A tyrosine on a β-strand is the only aromatic residue in this site, which lies on a bacterial carbohydrate kinase family protein. An arginine sits beside it, and the rest is mostly small or aliphatic side chains on the N-terminal strand, its flanking loops and a nearby helix. The binder is a 66-residue miniprotein. Every structure here, like every gain or loss in binding, is a computational estimate rather than a measurement.

Target: MTMTVAAVGVHVLDTHVLGISSIPSGSEGQLVETIRMSAAGTAGGTALVLARLGATVRSYGAVGDDPVGDTLLALLRRSGVDVGGLVRKPEAQTSASVLPVQPNG

Starting binder: SRLDELLEQLDQALEGRDPERVERIKRLARRNFERAKELYGEENFGVVVIDDDDDDPIVRVTPVAN

Structure prediction before any mutation:
Amino acid sequence: MTMTVAAVGVHVLDTHVLGISSIPSGSEGQLVETIRMSAAGTAGGTALVLARLGATVRSYGAVGDDPVGDTLLALLRRSGVDVGGLVRKPEAQTSASVLPVQPNG
Amino acid sequence: SRLDELLEQLDQALEGRDPERVERIKRLARRNFERAKELYGEENFGVVVIDDDDDDPIVRVTPVAN
Repeated sequence: MTMTVAAVGVHVLDTHVLGISSIPSGSEGQLVETIRMSAAGTAGGTALVLARLGATVRSYGAVGDDPVGDTLLALLRRSGVDVGGLVRKPEAQTSASVLPVQPNG
Repeated sequence: SRLDELLEQLDQALEGRDPERVERIKRLARRNFERAKELYGEENFGVVVIDDDDDDPIVRVTPVAN
């Protein structure tokens, strides 16, 4: 049985920054343990998970015509998601989040 | 509206399929979306459609996933 899925909705590039204790001030940078990127949003995370579980998934929605969008599409493709239904919108920014994640404790 | 955008994108996803089946999927999507909106007090949902031609389509409304 082949399970074919259309995932329709918002696709977001989530960046998790691991091992950060505070937000740097000014022009100062901070060395962190790991940066992880994933697809999220009302459809992005579901598409990613279902594709990794072996479903045939095609994503539908809007993505900006910007470098964040390029990254999001690449990440989805690497996970096995067919991105052919995602429309690039030149006047929109691709949705993205940066989520600092503290270490245990 | 968020629902109107989803239905437009769903039309794209189902292009070329049997029109009667497409209308059924869209009715389910609208119904399930409106129910979710009432239950959760928000409109921030996506839609997942599983349609393998052999069975009735499955239409699920999806919240934001972490």

At the start, the binder's first strand pairs with the target's N-terminal strand, Val47 and Val49 making backbone hydrogen bonds to target Val8 and Ala6. On the binder's first helix, Leu6 and Gln9 rest on target Val8, and Gln12 and Ala13 on target Tyr60. Near the binder's C-terminus, Thr62 and Ala65 bond to the backbone of target Thr42 and Gly41. Swaps are always in the binder, and each variant is made from, and compared with, the best so far, the working design.

The interaction made by the p.Val64Pro variant is predicted to gain greatly in strength over the starting binder. The loop valine grazes target Gly41 and Thr42, and proline grazes only Thr42. The gains lie elsewhere: binder Gln9 leaves target Val8 to pack on Tyr60 and make a backbone hydrogen bond with it, while binder Arg17 bonds to target Thr4. Proline restricts the backbone, so a stiffer tail may favor this seating. The variant becomes the working design.

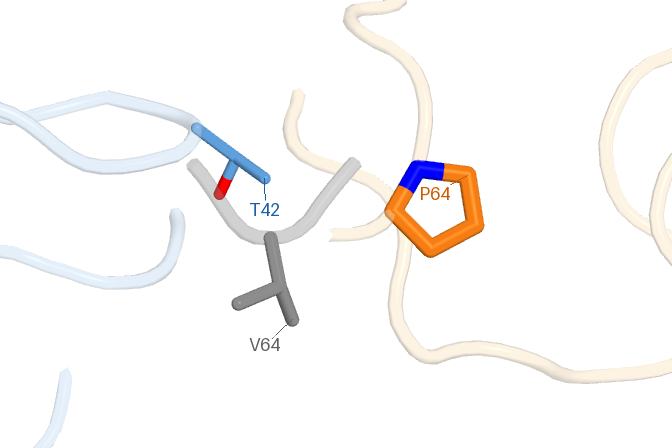
p.Val64Pro beside target Thr42, with the old side chain gray, the new one orange and target residues blue, as in all the close-ups. Only one of the repeated predictions is pictured each time, with dashes for its possible hydrogen bonds; the text follows the consensus of the predictions, so the two can differ.

In terms of binding the target, p.Gln12Thr presumably makes the binder far inferior to the working design. Gln12 only brushes target Arg58 and Tyr60, yet with threonine no reliable complex is modelled. Branching next to the backbone may suit this helical position poorly.

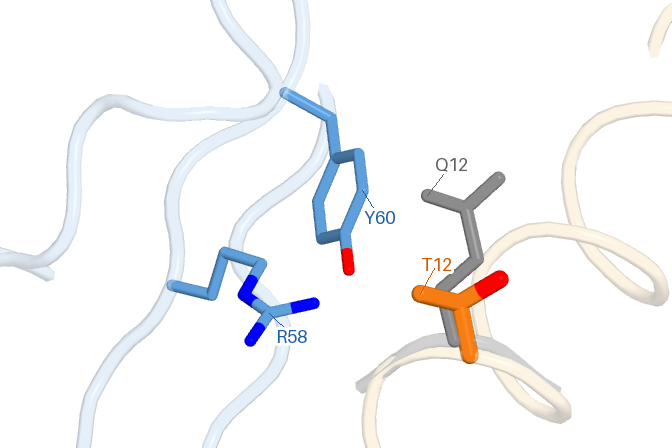
p.Gln12Thr with target Arg58 and Tyr60.

With p.Phe45Gln/p.Val47Ala/p.Ile50Tyr, predicted binding weakens sharply, and no dependable pose remains. Binder Phe45 lightly touches target Thr42, Val47 pairs with target Val8, and Ile50 packs against target Met3, Val5 and Leu50. Alanine is a poorer strand former than valine and tyrosine is bulkier than isoleucine, but the effects cannot be separated here.

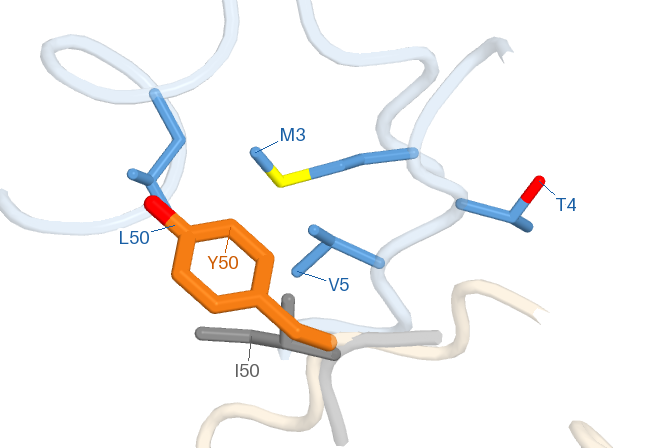
p.Ile50Tyr with target Met3, Thr4, Val5 and Leu50.

Against the target, the p.Arg17Met form is expected to perform far worse than the working design. From its loop, Arg17 hydrogen-bonds to target Thr4 and the backbone of Thr2. Methionine has length but no side-chain donor, which may be why the binder no longer finds a clear position.

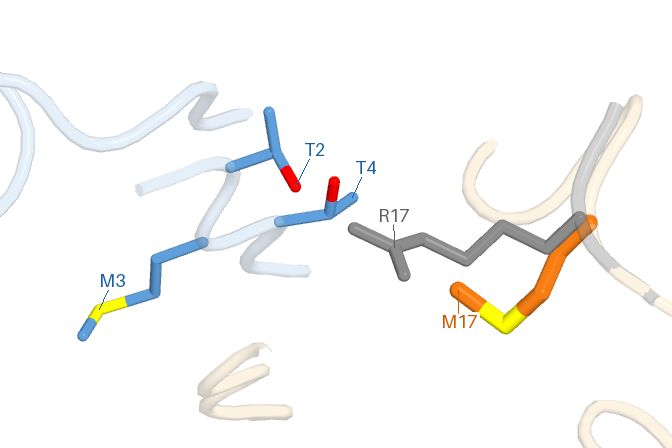
p.Arg17Met laid onto the working design's pose, near target Thr2, Met3 and Thr4.

The complex with the binder bearing p.Gln12Met/p.Arg17Gln/p.Val47Thr is likely much looser, and its geometry is uncertain. The swaps remove the amide near target Arg58 and Tyr60, shorten the side chain that reaches target Thr2 and Thr4, and add a hydroxyl where the strand pairs with target Val8. Any of them could contribute.

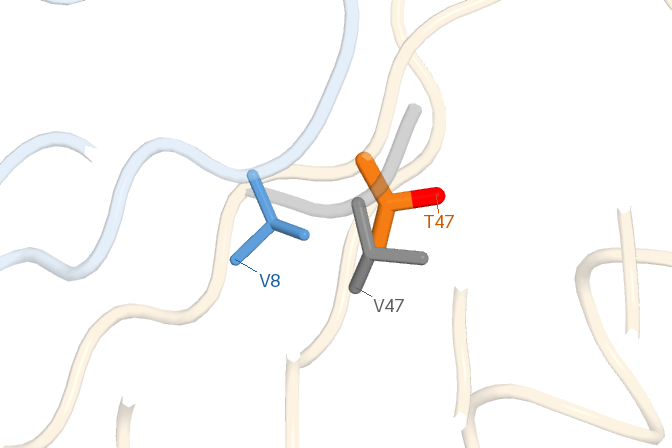
p.Val47Thr with target Val8.

The p.Gln9Ser/p.Leu14Asp/p.Asp51Glu form is predicted to grip the target far less tightly, with no settled pose. Serine offers less surface to target Tyr60 than Gln9 does, and aspartate puts a charge where Leu14 packs on target Thr4. Asp51 pairs with that threonine through its backbone, which glutamate could in principle still do. The helix swaps look more suspect, though neither is isolated.

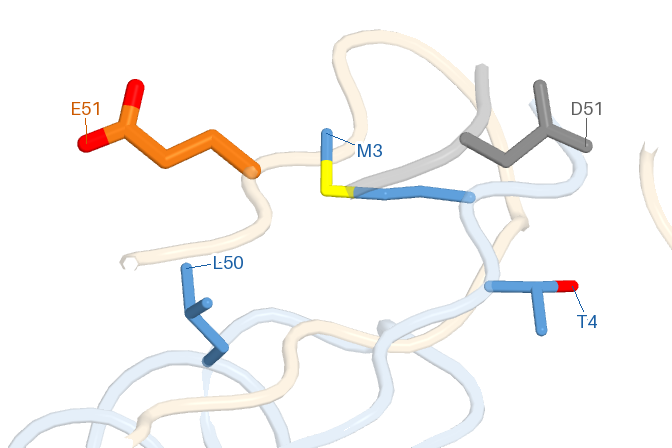
p.Asp51Glu laid onto the working design's pose, near target Met3, Thr4 and Leu50.

The interaction made by the p.Arg17Gln variant loses much of its computed strength, and the model cannot place the binder with confidence. Glutamine can donate hydrogen bonds, yet it fares as methionine does. Bonding to target Thr2 and Thr4 seems to call for arginine's reach and guanidinium group. This swap alone could account for the earlier loss in the combination that includes it.

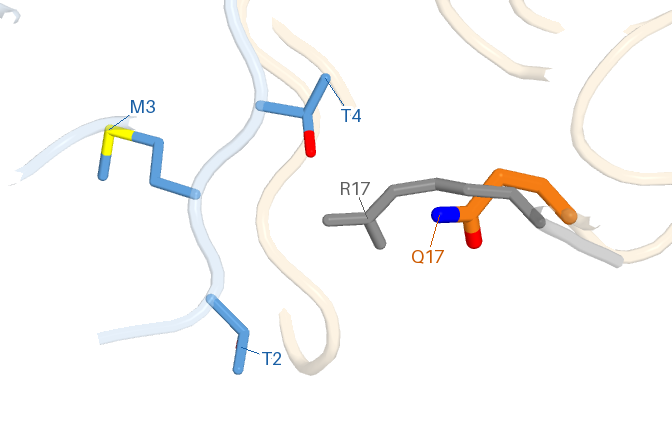
p.Arg17Gln with target Thr2, Met3 and Thr4.

For binding, p.Ala13Pro/p.Glu42Asp/p.Thr62Phe presumably leaves the binder far inferior, and no trustworthy complex emerges. Ala13 lies against target Tyr60, and proline, lacking an amide hydrogen, could distort the helix there. Phenylalanine removes the hydroxyl from Thr62, which packs on target Thr42 and bonds to its backbone. Binder Glu42 has no steady contact. The blame cannot be assigned.

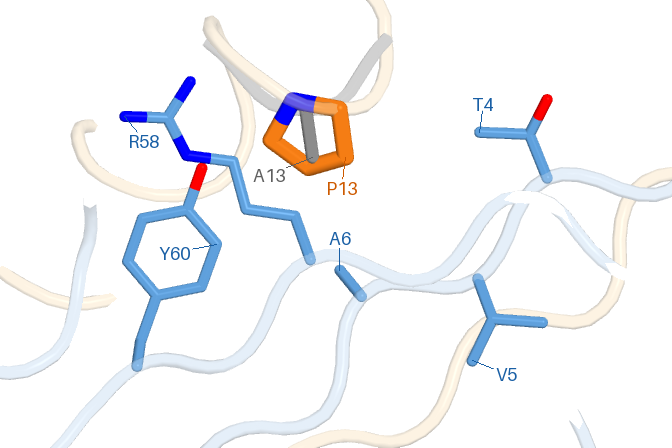
p.Ala13Pro laid onto the working design's pose, with target residues including Ala6, Arg58 and Tyr60.

With p.Val49Thr, modelled binding weakens greatly. Threonine has nearly valine's shape and keeps the backbone bond to target Ala6, but the binder shifts. Its Gln9 gives up target Tyr60 for Val8, and its Arg17 loses target Thr4. New packing by binder Leu10 on target Val8 and Pro64 on target Thr42 does not compensate. I suspect the position needs a nonpolar side chain to hold the binder's seating.

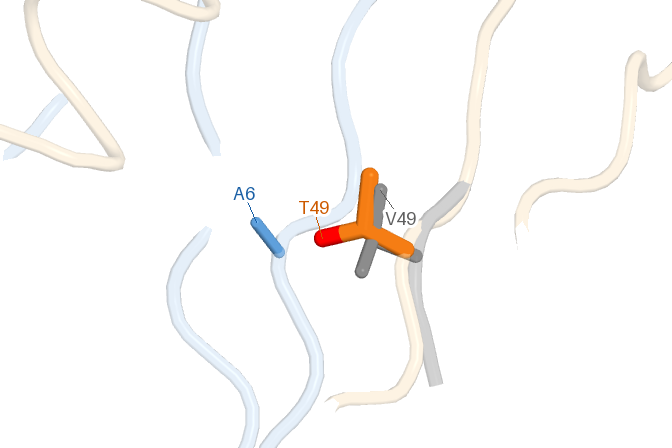
p.Val49Thr with target Ala6.

Against the target, the p.Pro63Asn form is predicted to do much worse, without a credible pose. Pro63 merely skims target Thr42, so lost contact explains little. Asparagine may loosen the tail, consistent with the apparent value of the neighboring proline.

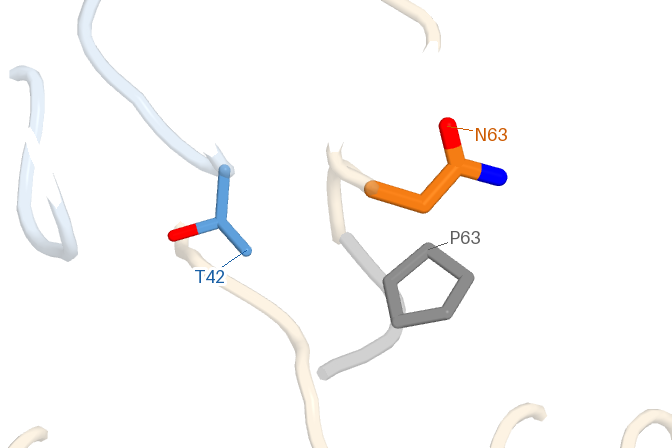
p.Pro63Asn with target Thr42.

The complex formed with the p.Glu43Val binder is likely far looser, and its arrangement is unresolved. Binder Glu43 sits in a loop and makes no lasting contact with the target, so the contacts do not explain this result.

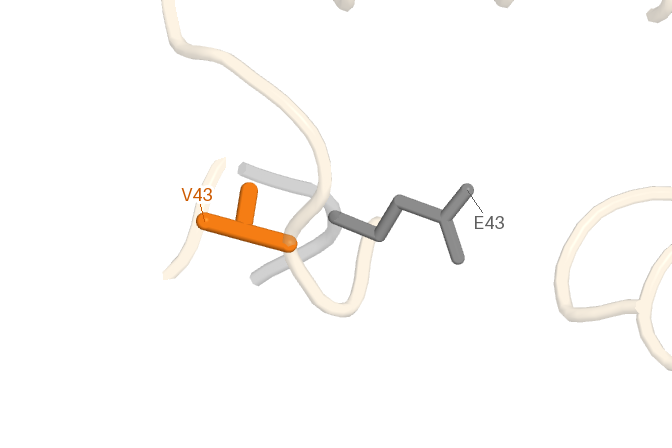
p.Glu43Val laid onto the working design's pose, with no target residue close enough to draw.

The p.Ile50Tyr form is expected to hold the target much less tightly, and it yields no convincing pose. Tried alone, the swap suggests that the aliphatic patch of target Met3, Val5 and Leu50 suits a compact, branched side chain better than a large ring with a hydroxyl. It would suffice to explain the loss in the earlier variant carrying it.

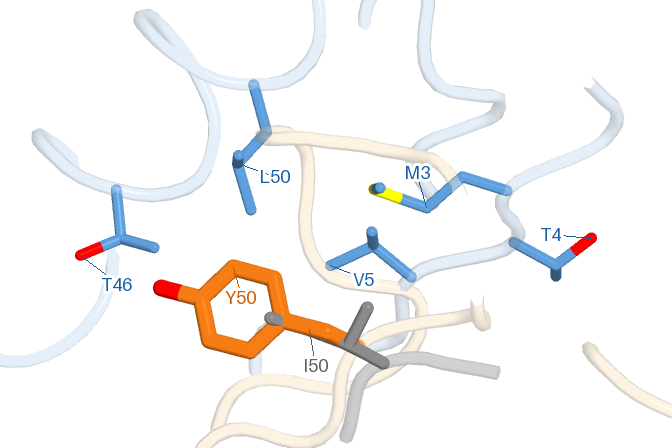
p.Ile50Tyr laid onto the working design's pose, with target residues including Met3, Val5 and Leu50.

The interaction made by the p.Gln12Ile/p.Gly46Ser/p.Asp51Leu variant is computed to lose a great deal of strength, leaving the binder's placement in doubt. Isoleucine, branched like threonine, offers no polar group to target Arg58 or Tyr60. Serine adds a side chain where Gly46 skirts target Val8, Gly9 and Thr42, and leucine removes a charge at the position paired with target Thr4. Their shares are unknown.

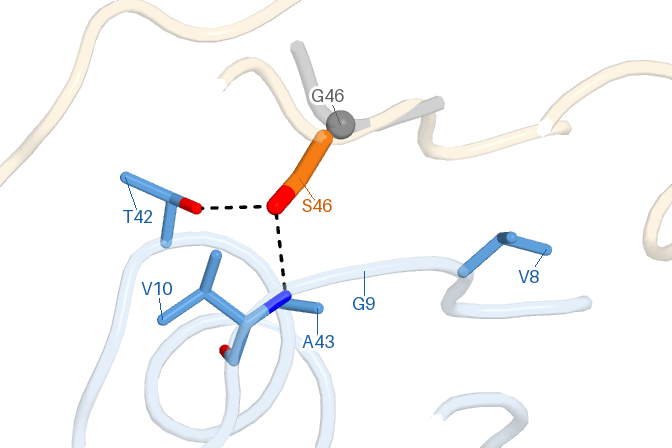
p.Gly46Ser with target Val8, Gly9, Val10, Thr42 and Ala43.

In terms of binding, p.Asp54Glu presumably makes the binder superior to the working design. The loop aspartate has no steady partner, whereas glutamate packs against target Met1. The charge is unchanged, so the extra methylene's reach is the likely benefit. This swap is carried forward alongside Pro64.

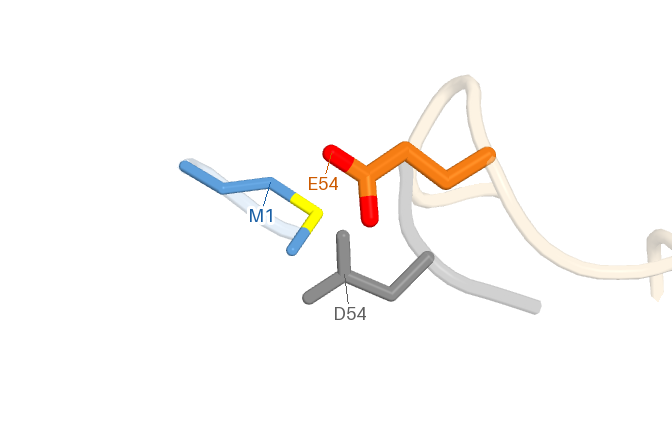
p.Asp54Glu with target Met1.

With p.Val47Met, predicted binding falls steeply. The backbone bond to target Val8 survives, but the binder moves, and its Gln9 and Gln12 lose their hold on target Tyr60. Gln9 returns to target Val8, while Pro64 and Ala65 in the tail gain contacts with target Thr42 and Gly41. As with p.Val49Thr, the strand stays paired while Gln9 slips off the tyrosine, suggesting that these valines help position the helix.

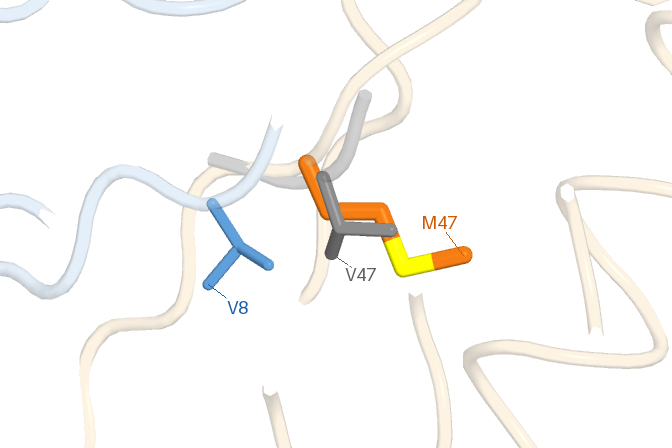
p.Val47Met with target Val8.

Against the target, the p.Phe45Tyr form is expected to perform far worse, with no well-defined complex. Phe45 makes only glancing contact with target Thr42, which hardly explains such sensitivity to a hydroxyl. The ring may matter to the binder's own packing.

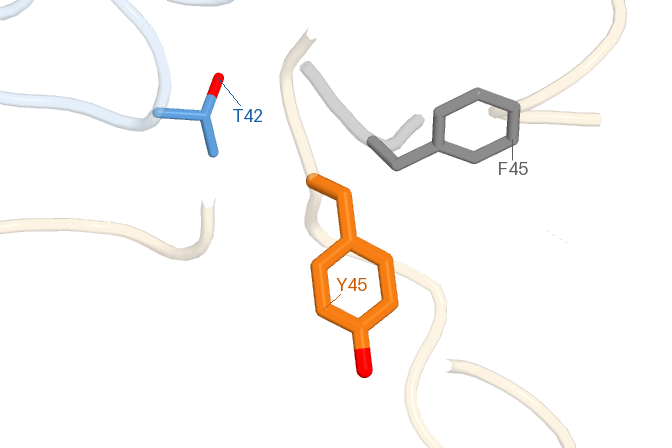
p.Phe45Tyr with target Thr42.

The complex with the binder bearing p.Phe45His/p.Val48Ala/p.Val49Ala is likely much looser, and no firm pose is found. Histidine makes the ring near target Thr42 more polar. The alanines trim Val48, which packs on target Thr46, and Val49, which pairs with target Ala6. A less stable strand is plausible, though no swap is singled out.

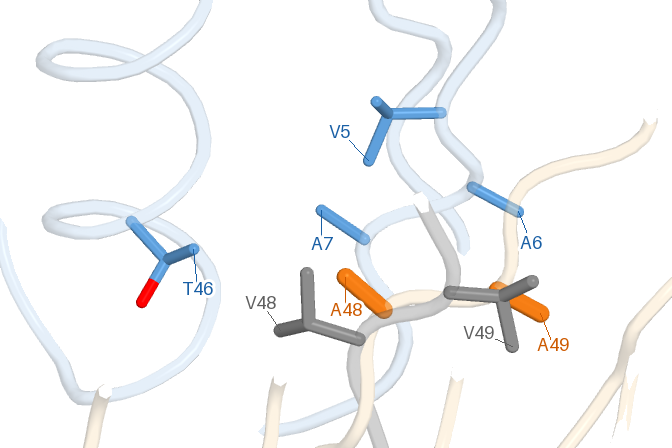
p.Val48Ala/p.Val49Ala with target Val5, Ala6, Ala7 and Thr46.

The p.Gln12Asp/p.Leu14Phe/p.Gly46Asn form is predicted to grip the target more tightly. Gln12 by now hydrogen-bonds to target Tyr60; aspartate keeps that bond, packs on the ring and adds a salt bridge to target Arg58. Phe14 packs on target Thr4, which leucine only brushes in the working design. Asn46 turns glycine's faint contacts into packing on target Val10 and Thr42 and a bond to the Val10 backbone. Binder Ala13 also gains a backbone bond with target Tyr60, while Leu6 lets go of target Val8 and Thr62 of target Thr42. Each swap adds contact, so the credit stays with the set, which is carried forward.

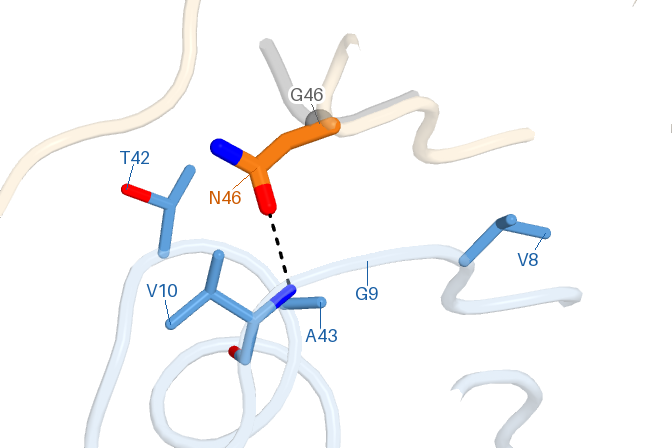
p.Gly46Asn with target Val8, Gly9, Val10, Thr42 and Ala43.

The interaction made by the p.Gln9Ala/p.Asn46Tyr/p.Glu54Trp variant loses heavily in predicted strength, and no secure pose is obtained. Alanine removes most of the side chain lying on target Tyr60. Tyrosine replaces the amide fitted against target Val10 and Thr42, and tryptophan adds bulk where Glu54 now only grazes target Met1. The causes cannot be disentangled.

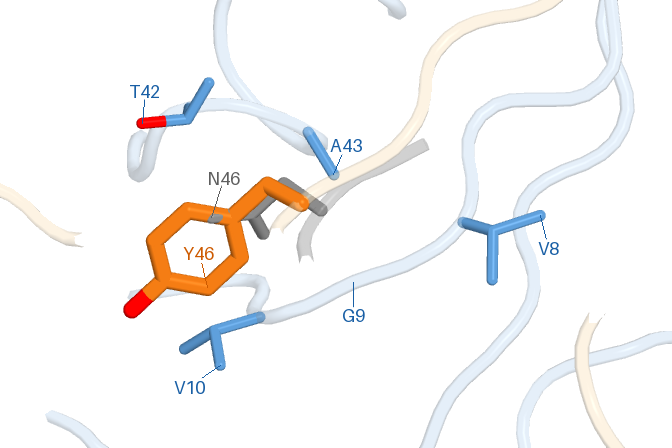
p.Asn46Tyr with target Val8, Gly9, Val10, Thr42 and Ala43.

The best design therefore carries p.Gln12Asp/p.Leu14Phe/p.Gly46Asn/p.Asp54Glu/p.Val64Pro. It is predicted to bind far better than the starting binder, with a confidently modelled interface.

Final binder: SRLDELLEQLDDAFEGRDPERVERIKRLARRNFERAKELYGEENFNVVVIDDDEDDPIVRVTPPAN

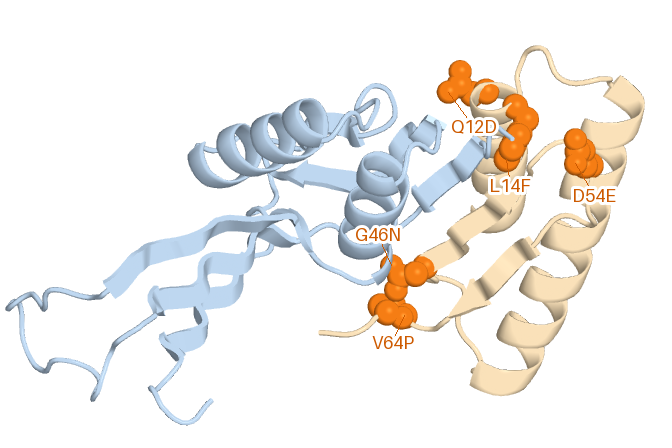
The final complex, with the target pale blue, the binder pale orange and side chains that differ from the start as orange spheres.

The predictions favor a binder that pairs its backbone with target Thr4, Ala6 and Val8 while seating a helix on target Tyr60. On the binder's strand, that means valines at 47 to 49 and a compact aliphatic residue at 50 for target Met3, Val5 and Leu50. On the helix, Gln9 and Ala13 lie against the tyrosine, and just beyond it Arg17 reaches target Thr4. An acid at binder position 12 for target Arg58, an aromatic at 14 for target Thr4 and a small amide at 46 for target Val10 are favored as a group. Prolines at binder positions 63 and 64 and glutamate at 54 are also preferred.

The models argue against threonine at binder position 12 or 49, methionine at 47, tyrosine at 45 or 50, valine at 43, and methionine or glutamine in place of Arg17. Intact strand pairing appears insufficient when the helix loses its hold on target Tyr60.